Side-chain replacements in an antibody against a DUF1904 protein

The target was a DUF1904 domain-containing protein from Gammaproteobacteria. Its site was a mainly helical surface of mixed polar and nonpolar residues.

Target sequence: MPHIRCRGMQRELVAAISETLVEQLAELTQAPAAHFTIEYIPAEFIATRFGGQAYPFIELFWFDRGQEMQDKAAQLITSVVKATAGNDVDVAIVVQPLARTGYYDNGQHY

Starting antibody Fv: VH: QVQLQESGPGLVKPSETLSLTCTVSGFSLGGATFHWVRQAPGKGLEWLGVILNGHVSIYNTPFTSRLTISVDTSKNQFSLKLSSVTAADTAVYYCARREDGAFAHWGQGTLVTVSS VL: EIVLTQSPDFQSVTPKEKVTITCRASQSLSDHLHWYQQKPDQSPKLLIKHAKELVSGIPSRFSGSGSGTDFTLTINSLEAEDAATYYCQQAKKYPPTFGQGTKLEIK

The predicted pose of the binder on its target:
């Protein structure tokens, strides 16, 4: 189920990191790689702390695995993005932990 | 074909630091994840830890204060340091690659003996 | 952590017999259970992944079954080369853990 939405990044950057991101997160979570979805979301940033310049803004939706695992996931996503985009790039991540009963697949929740 | 080779001193004194290197060939470390596993003589297998993308480590609970795993991508190597060793740390140490949760590729293993 | 208990610890077996090794988990694993063979002075060798999937190059006399907490490795028509120690390993949660091992010897 993990679903990753990438804003403030070029489509080519999201595509370039996608294989590594899935592999590393699947290792971290012990979940099958086939359960991961990555979306590129085009967005215009109107005002930012960088004078209106866009920056990587990533949302992770997943079943709640506790704070320690959440911290590791955020750190891992950050490291994968910086490895390709450069270490000077600021990366923001919002984690949205879901209960299994809050996710429906073809009308049935987990 | 993935190949893994452990290297390091075979003898370490008590209270010192055990230091091992795993050299990987057959692909780049950039997107791959490798683990350390050990086996005391005549005993079962014990997972030690992993480092993900060079930055995020997960260590087995008994080792969290003593274990450091690191990566050198320019040399296709990853390393293990275990501090304050005792005779209980005498074991064969393996590096292994995990695929879909299973350890599909293993090094030959290296015996480290902790003795005065 | 998830504890895996294998049975038996040791078994002396006759060639061509069917051998069954069990692995019981302290928590449900679904199918996140793998089997390894280790011969003396060798590294472990993956035999079965995800409880039931035979790894390429492994003889078809090996099979796996089970789900949840109870898993079985079966060797149909044991061969002399199958004398080894067998381990189960769970991949459901960190830390990955192994069973204590089952040693098979040929009579």
């Amino acid at each position: 189920m993990p679903h990753i939405r990438c804003r403030g990044m070029q489509r080519e950057l999201v595509a370039a990191i996608s294989e590594t991101l899935v592999e590393q997160l699947a290792e971290l979570t012990q979940a099958p790689a086939a359960h991961f979805t990555i979306e590129y979301i085009p967005a215009e940033f109107i005002a930012t702390r960088f004078g209106g310049q866009a920056y990587p803004f990533i949302e992770l939706f997943w079943f709640d695995r506790g704070q320690e695992m959440q911290d590791k996931a955020a750190q891992l996503i950050t490291s994968v993005v910086k490895a390709t985009a450069g270490n000077d790039v600021d990366v923001a991540i919002v984690v949205q932990p879901l209960a299994r009963t809050g996710y429906y697949d073809n009308g049935q929740h987990y | 074909q993935v190949q893994l080779q452990e290297s390091g001193p075979g003898l370490v004194k008590p209270s010192e630091t055990l230091s091992l290197t795993c050299t990987v060939s057959g692909f780049s470390l950039g997107g791959a994840t490798f683990h350390w596993v050990r086996q005391a003589p005549g005993k079962g297998l014990e997972w030690l830890g992993v480092i993900l993308n060079g930055h995020v480590s997960i260590y087995n609970t008994p080792f969290t204060s003593r274990l450091t795993i690191s990566v050198d991508t320019s040399k296709n190597q990853f390393s293990l340091k275990l501090s304050s060793v005792t005779a209980a740390d005498t074991a064969v140490y393996y590096c292994a690659r995990r695929e879909d949760g299973a350890f599909a590729h293993w090094g030959q293993g290296t015996l480290v003996t902790v003795s005065s | 952590e998830i504890v895996l208990t294998q049975s038996p610890d040791f078994q002396s077996v006759t060639p061509k017999e069917k051998v069954t090794i069990t692995c019981r988990a302290s928590q449900s694993l679904s199918d996140h259970l793998h089997w390894y063979q280790q011969k003396p002075d060798q590294s472990p060798k993956l035999l079965i992944k995800h409880a039931k999937e035979l790894v390429s190059g492994i003889p078809s006399r090996f099979s796996g079954s089970g789900s949840g907490t109870d898993f079985t490795l079966t060797i149909n028509s044991l061969e002399a080369e199958d004398a080894a120690t067998y381990y189960c390993q769970q991949a459901k949660k960190y830390p990955p853990t192994f069973g204590q091992g089952t040693k098979l010897e040929i009579k």

All structures and binding effects came from computation, not measurement. Numbering is sequential along each chain. Antibody residues are labelled heavy-chain or light-chain, and unlabelled residues belong to the target. Each mutant was built on the best design so far, the template, which changed only when a mutant outranked it.

1. Heavy-chain L52→V and N53→Y were combined with light-chain K92→D. The leucine had rested against E27, L28 and L76, the asparagine had hydrogen-bonded to Q24 and S79, and the lysine had grazed Q30. The predicted effect on binding, judged against the template, was a large reduction. The antibody could not be placed reliably, so no contacts explained the loss.

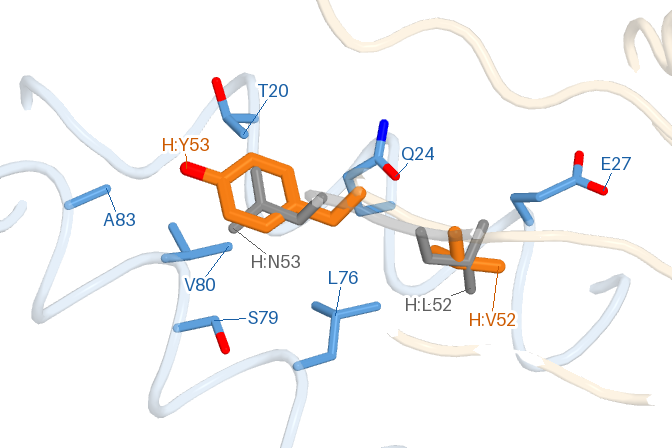
Heavy-chain N53→Y and L52→V, with old side chains gray, new ones orange, and target residues including Q24, E27 and S79 blue. In every panel, a dashed line is a polar contact in that particular model; the text counts only contacts that most of the models share.

2. Heavy-chain T33→V and S57→T accompanied light-chain Y94→W. The old residues had hydrogen-bonded to Q24, K72 and the E27 backbone, respectively. Benchmarked against the template, this mutant ranked about equally for predicted binding. Valine lost the Q24 bond, threonine kept the K72 bond, and tryptophan bonded to the L28 backbone and reached M69. Gains and losses may have cancelled.

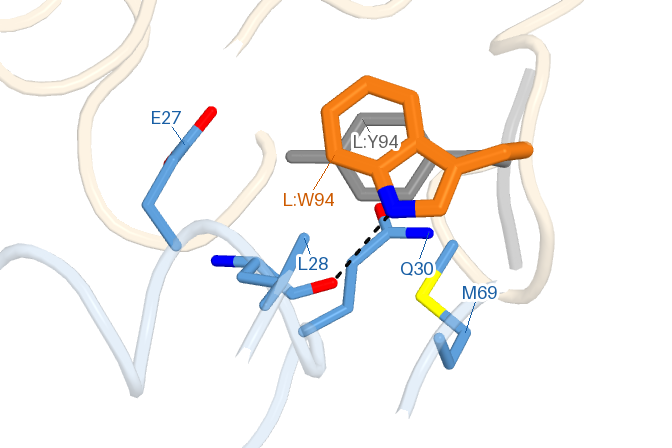
Light-chain Y94→W beside target E27, L28, Q30 and M69.

3. Heavy-chain G31→P replaced a CDR-H1 glycine that made a backbone hydrogen bond to Q24. The mutant was expected to bind about as tightly as the template. Proline kept the bond, and its ring apparently added little.

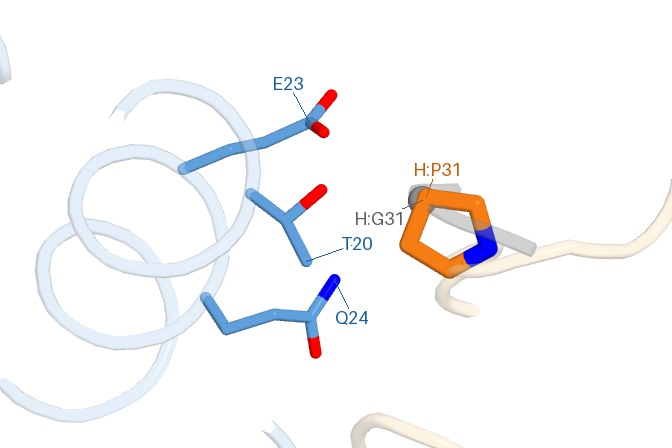
Heavy-chain G31→P beside target T20, E23 and Q24.

4. Heavy-chain G31→L and H35→A, with light-chain Y94→R, replaced residues hydrogen-bonded to Q24, E27 and the E27 backbone, respectively. Under these replacements, the modelled interface became weaker. Arginine bonded to the E27 and L28 backbones, but leucine and alanine lost their predecessors' bonds. Heavy-chain N53 also lost its hydrogen bonds, and heavy-chain D100 approached the like-charged E23. A disrupted polar network was the likely cause.

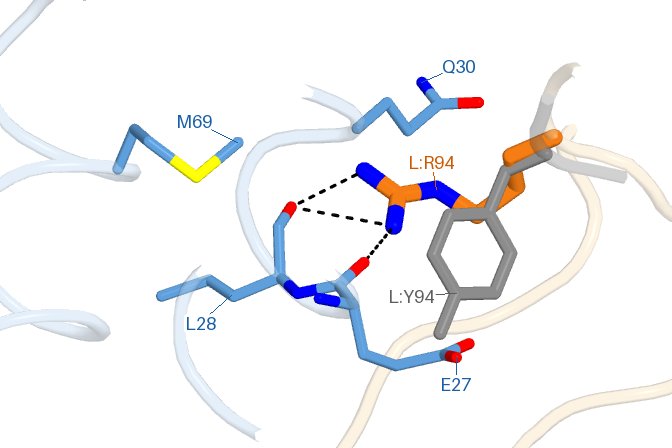
Light-chain Y94→R near target E27, L28 and Q30, with the old antibody laid onto the new pose.

5. Heavy-chain N53→F and S57→T altered CDR-H2, where asparagine had bonded to Q24 and S79, and the serine backbone to K72. The computed effect on binding was an improvement, and this mutant became the template. Both backbone bonds survived, while phenylalanine lay against T20, Q24, S79, V80 and A83. Covering this partly nonpolar patch probably outweighed losing the S79 hydrogen bond, although neither replacement was tested alone.

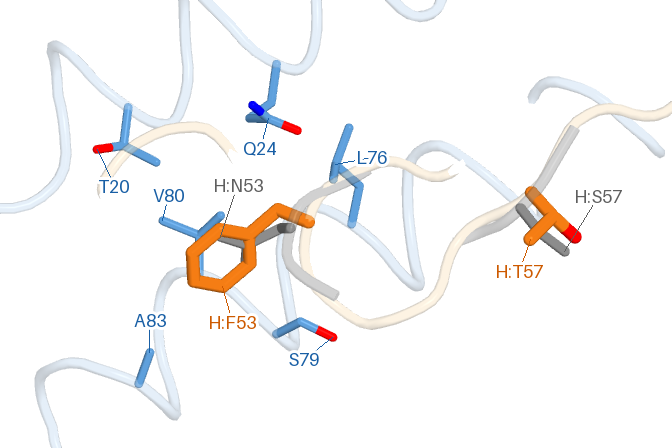
Heavy-chain N53→F and S57→T with target T20, Q24, S79, V80 and A83.

6. Heavy-chain L52→F joined light-chain K93→E and Y94→W. Leucine had touched E27 and L28, lysine had lacked a steady partner, and tyrosine had contacted E27, L28 and Q30. The mutant ranked above the template for predicted binding and replaced it. Phenylalanine added L76, glutamate brushed Q30, and tryptophan reached M69 and bonded to the L28 backbone. E27 gained backbone bonds from CDR-H3 but lost its bond to heavy-chain H35. The larger rings plausibly filled the interface better, though credit could not be divided.

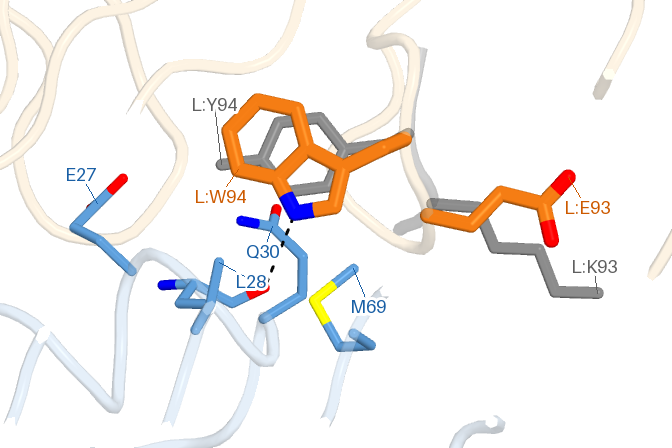
Light-chain Y94→W and K93→E beside target L28, Q30 and M69.

7. Heavy-chain F52→I and F53→M came with light-chain A91→T. The rings had covered a surface including L28, L76, V80 and A83, while alanine had skimmed Q30. The mutant was expected to bind far more weakly than the template. No dependable pose emerged, so a need for aromatic bulk remained a conjecture.

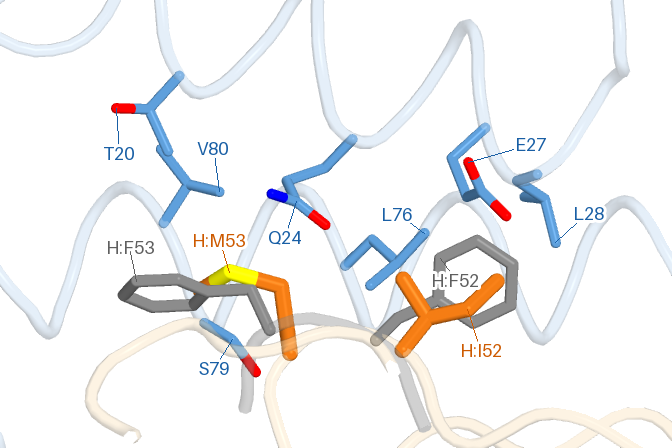
Heavy-chain F53→M and F52→I beside target Q24, L28, L76 and V80.

8. Heavy-chain V56→S, T57→D and G101→T replaced a valine nestled against K72, Q75 and L76, and residues making backbone bonds to K72 and E27. The modelled interface became much weaker. Serine scarcely reached the target, aspartate kept the K72 bond, and threonine traded the E27 bond for contact with Q30. Losing valine's nonpolar packing probably contributed.

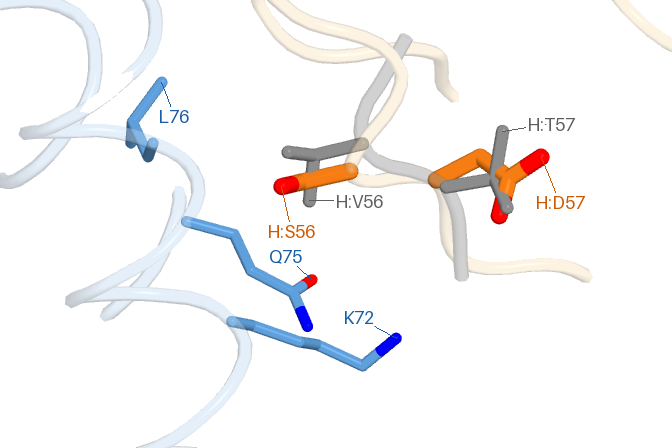
Heavy-chain V56→S and T57→D beside target K72, Q75 and L76.

9. Heavy-chain T33→I changed a CDR-H1 residue lying against E27. Judged against the template, the predicted effect was an improvement, and the replacement was carried forward. Isoleucine spanned E23, Q24 and E27, and heavy-chain H35 regained its E27 bond, although some contacts elsewhere lapsed. The longer side chain probably suited the carbon stems of these polar residues.

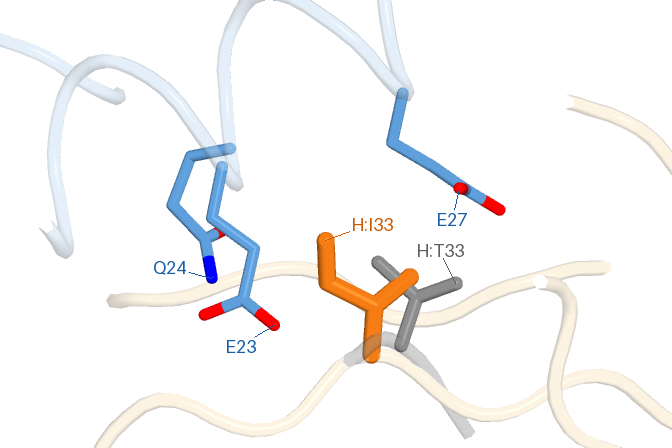
Heavy-chain T33→I beside target E23, Q24 and E27.

10. Heavy-chain G101→L enlarged a CDR-H3 residue that by then had no steady target contact. The mutant ranked about level with the template for computed binding. Leucine met Q30 and A31, and heavy-chain R98 bonded to the E27 backbone. The contacts did not explain why these additions brought no gain.

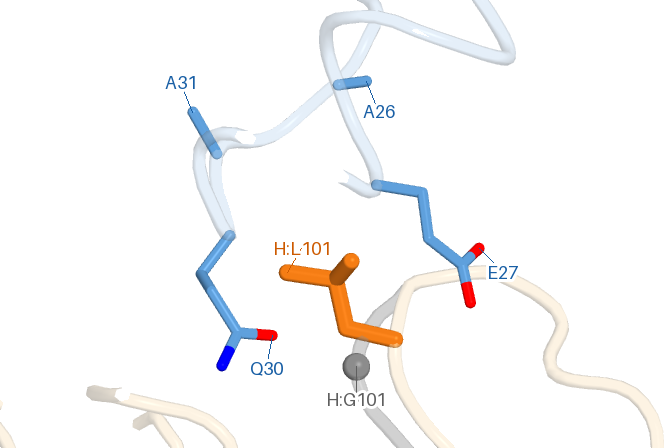
Heavy-chain G101→L beside target E27, Q30 and A31.

11. Heavy-chain H35→Y and V56→S accompanied light-chain W94→R. Histidine had bonded to E27, valine had touched K72, Q75 and L76, and tryptophan had covered L28, Q30 and M69. Binding was expected to be far weaker than the template's. Tyrosine still bonded to E27, but serine only grazed K72, and arginine, despite bonding to the target backbone, lost the packing against L28 and M69. Hydrogen bonds apparently could not make up for lost nonpolar contact.

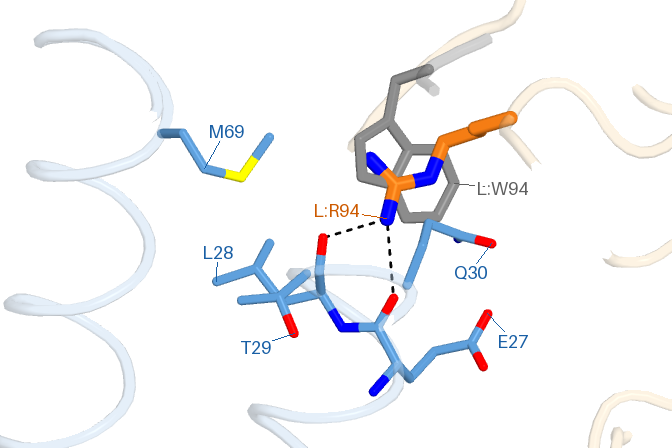
Light-chain W94→R beside target E27, L28, Q30 and M69.

12. Heavy-chain G31→Y and I33→A were combined with light-chain E93→S. Glycine and glutamate had made backbone bonds to Q24 and Q30, respectively, and isoleucine had spanned E23, Q24 and E27. Under these replacements, the predicted interface weakened. Both bonds disappeared, although heavy-chain A32 picked up Q24, and the new alanine reached only E27. Any of these losses could have contributed.

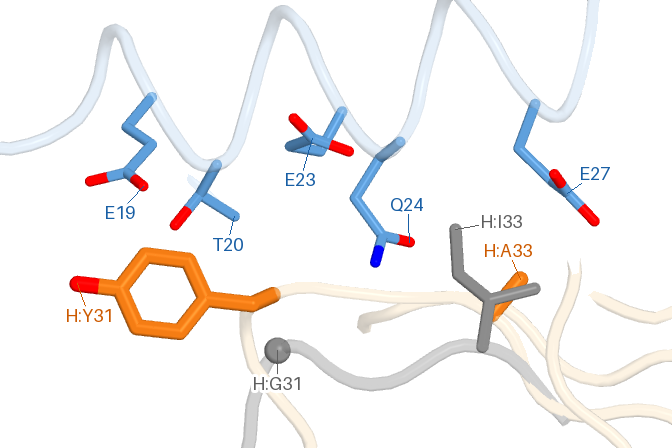
Heavy-chain I33→A and G31→Y beside target T20, E23, Q24 and E27.

13. Light-chain A91→S altered a CDR-L3 residue in glancing contact with Q30. The computed effect on binding was roughly neutral. Serine touched Q30 just as lightly, suggesting that its hydroxyl found no useful partner.

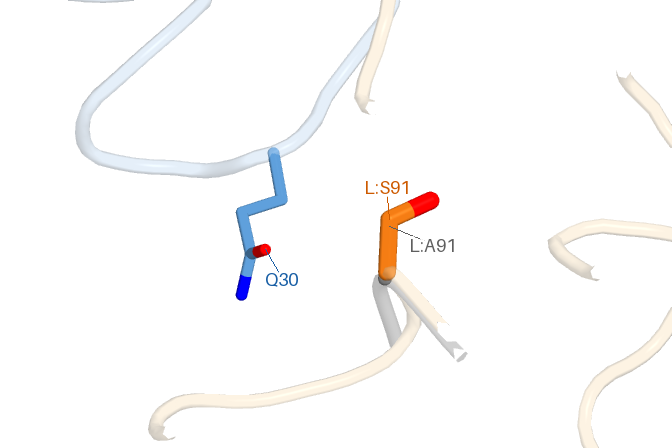
Light-chain A91→S beside target Q30.

14. Heavy-chain F52→N and T57→D joined light-chain W94→H. Phenylalanine had touched E27, L28 and L76, threonine had bonded to K72, and tryptophan had covered L28, Q30 and M69. Benchmarked against the template, the mutant ranked far lower for predicted binding. Its pose was too uncertain to interpret, though shrinking both residues around L28 may have been costly.

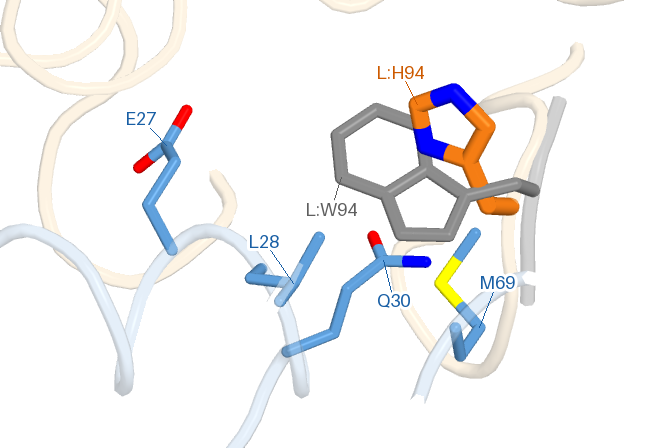
Light-chain W94→H near target L28, Q30 and M69, with the mutant laid onto the template's pose.

15. Heavy-chain F53→A and I58→V shortened two CDR-H2 side chains. Phenylalanine had covered Q24, S79, V80 and A83, and isoleucine had touched M69 and K72. The mutant was expected to bind more weakly than the template. Alanine retained only Q24, and valine only K72. A new backbone bond from heavy-chain G54 to S79 apparently did not offset the lost packing.

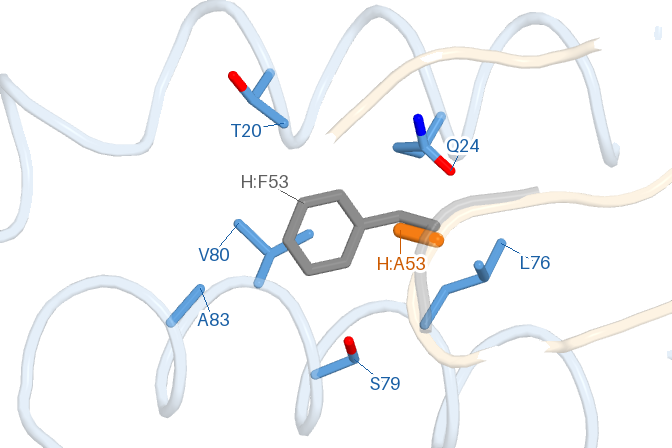
Heavy-chain F53→A beside target Q24, S79, V80 and A83.

The best design was mutant 9, which ranked far above the start for predicted binding and had a confidently modelled interface. It carried heavy-chain T33→I, L52→F, N53→F and S57→T, with light-chain K93→E and Y94→W.

Final sequence: VH: QVQLQESGPGLVKPSETLSLTCTVSGFSLGGAIFHWVRQAPGKGLEWLGVIFFGHVTIYNTPFTSRLTISVDTSKNQFSLKLSSVTAADTAVYYCARREDGAFAHWGQGTLVTVSS VL: EIVLTQSPDFQSVTPKEKVTITCRASQSLSDHLHWYQQKPDQSPKLLIKHAKELVSGIPSRFSGSGSGTDFTLTINSLEAEDAATYYCQQAKEWPPTFGQGTKLEIK

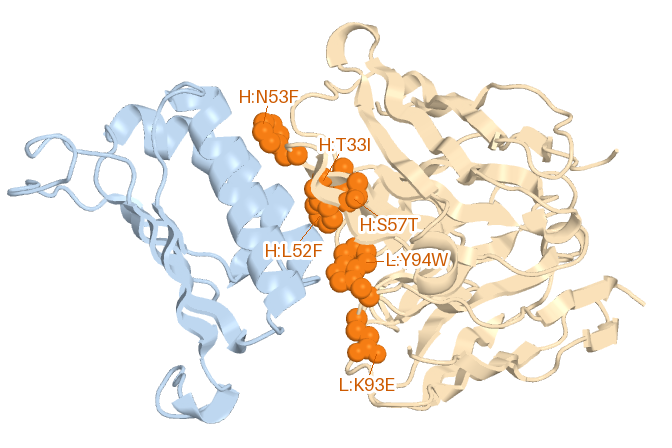
The final complex, with the target pale blue, the antibody pale orange, and side chains that differ from the start as orange spheres.

The predictions favored broad nonpolar packing around retained polar contacts. Aromatic rings suited heavy-chain 52 against L28 and L76, heavy-chain 53 against V80 and A83, and light-chain 94 against L28 and M69. Branched aliphatic residues suited heavy-chain 33, beside E23, Q24 and E27, and heavy-chain 56 and 58, around K72. Of the retained replacements, only heavy-chain T33→I was shown to help on its own.

The favored design also paired heavy-chain R97 with E23 and heavy-chain R98 with E27 in salt bridges, though neither arginine was varied. Heavy-chain H35 hydrogen-bonded to E27, and backbone bonds held Q24, Q30 and K72. Heavy-chain 31 and 101 and light-chain 91 each tolerated a lone replacement without gain. The predictions argued against combinations that shrank the packing residues, made them polar, or stripped E27 of its partners.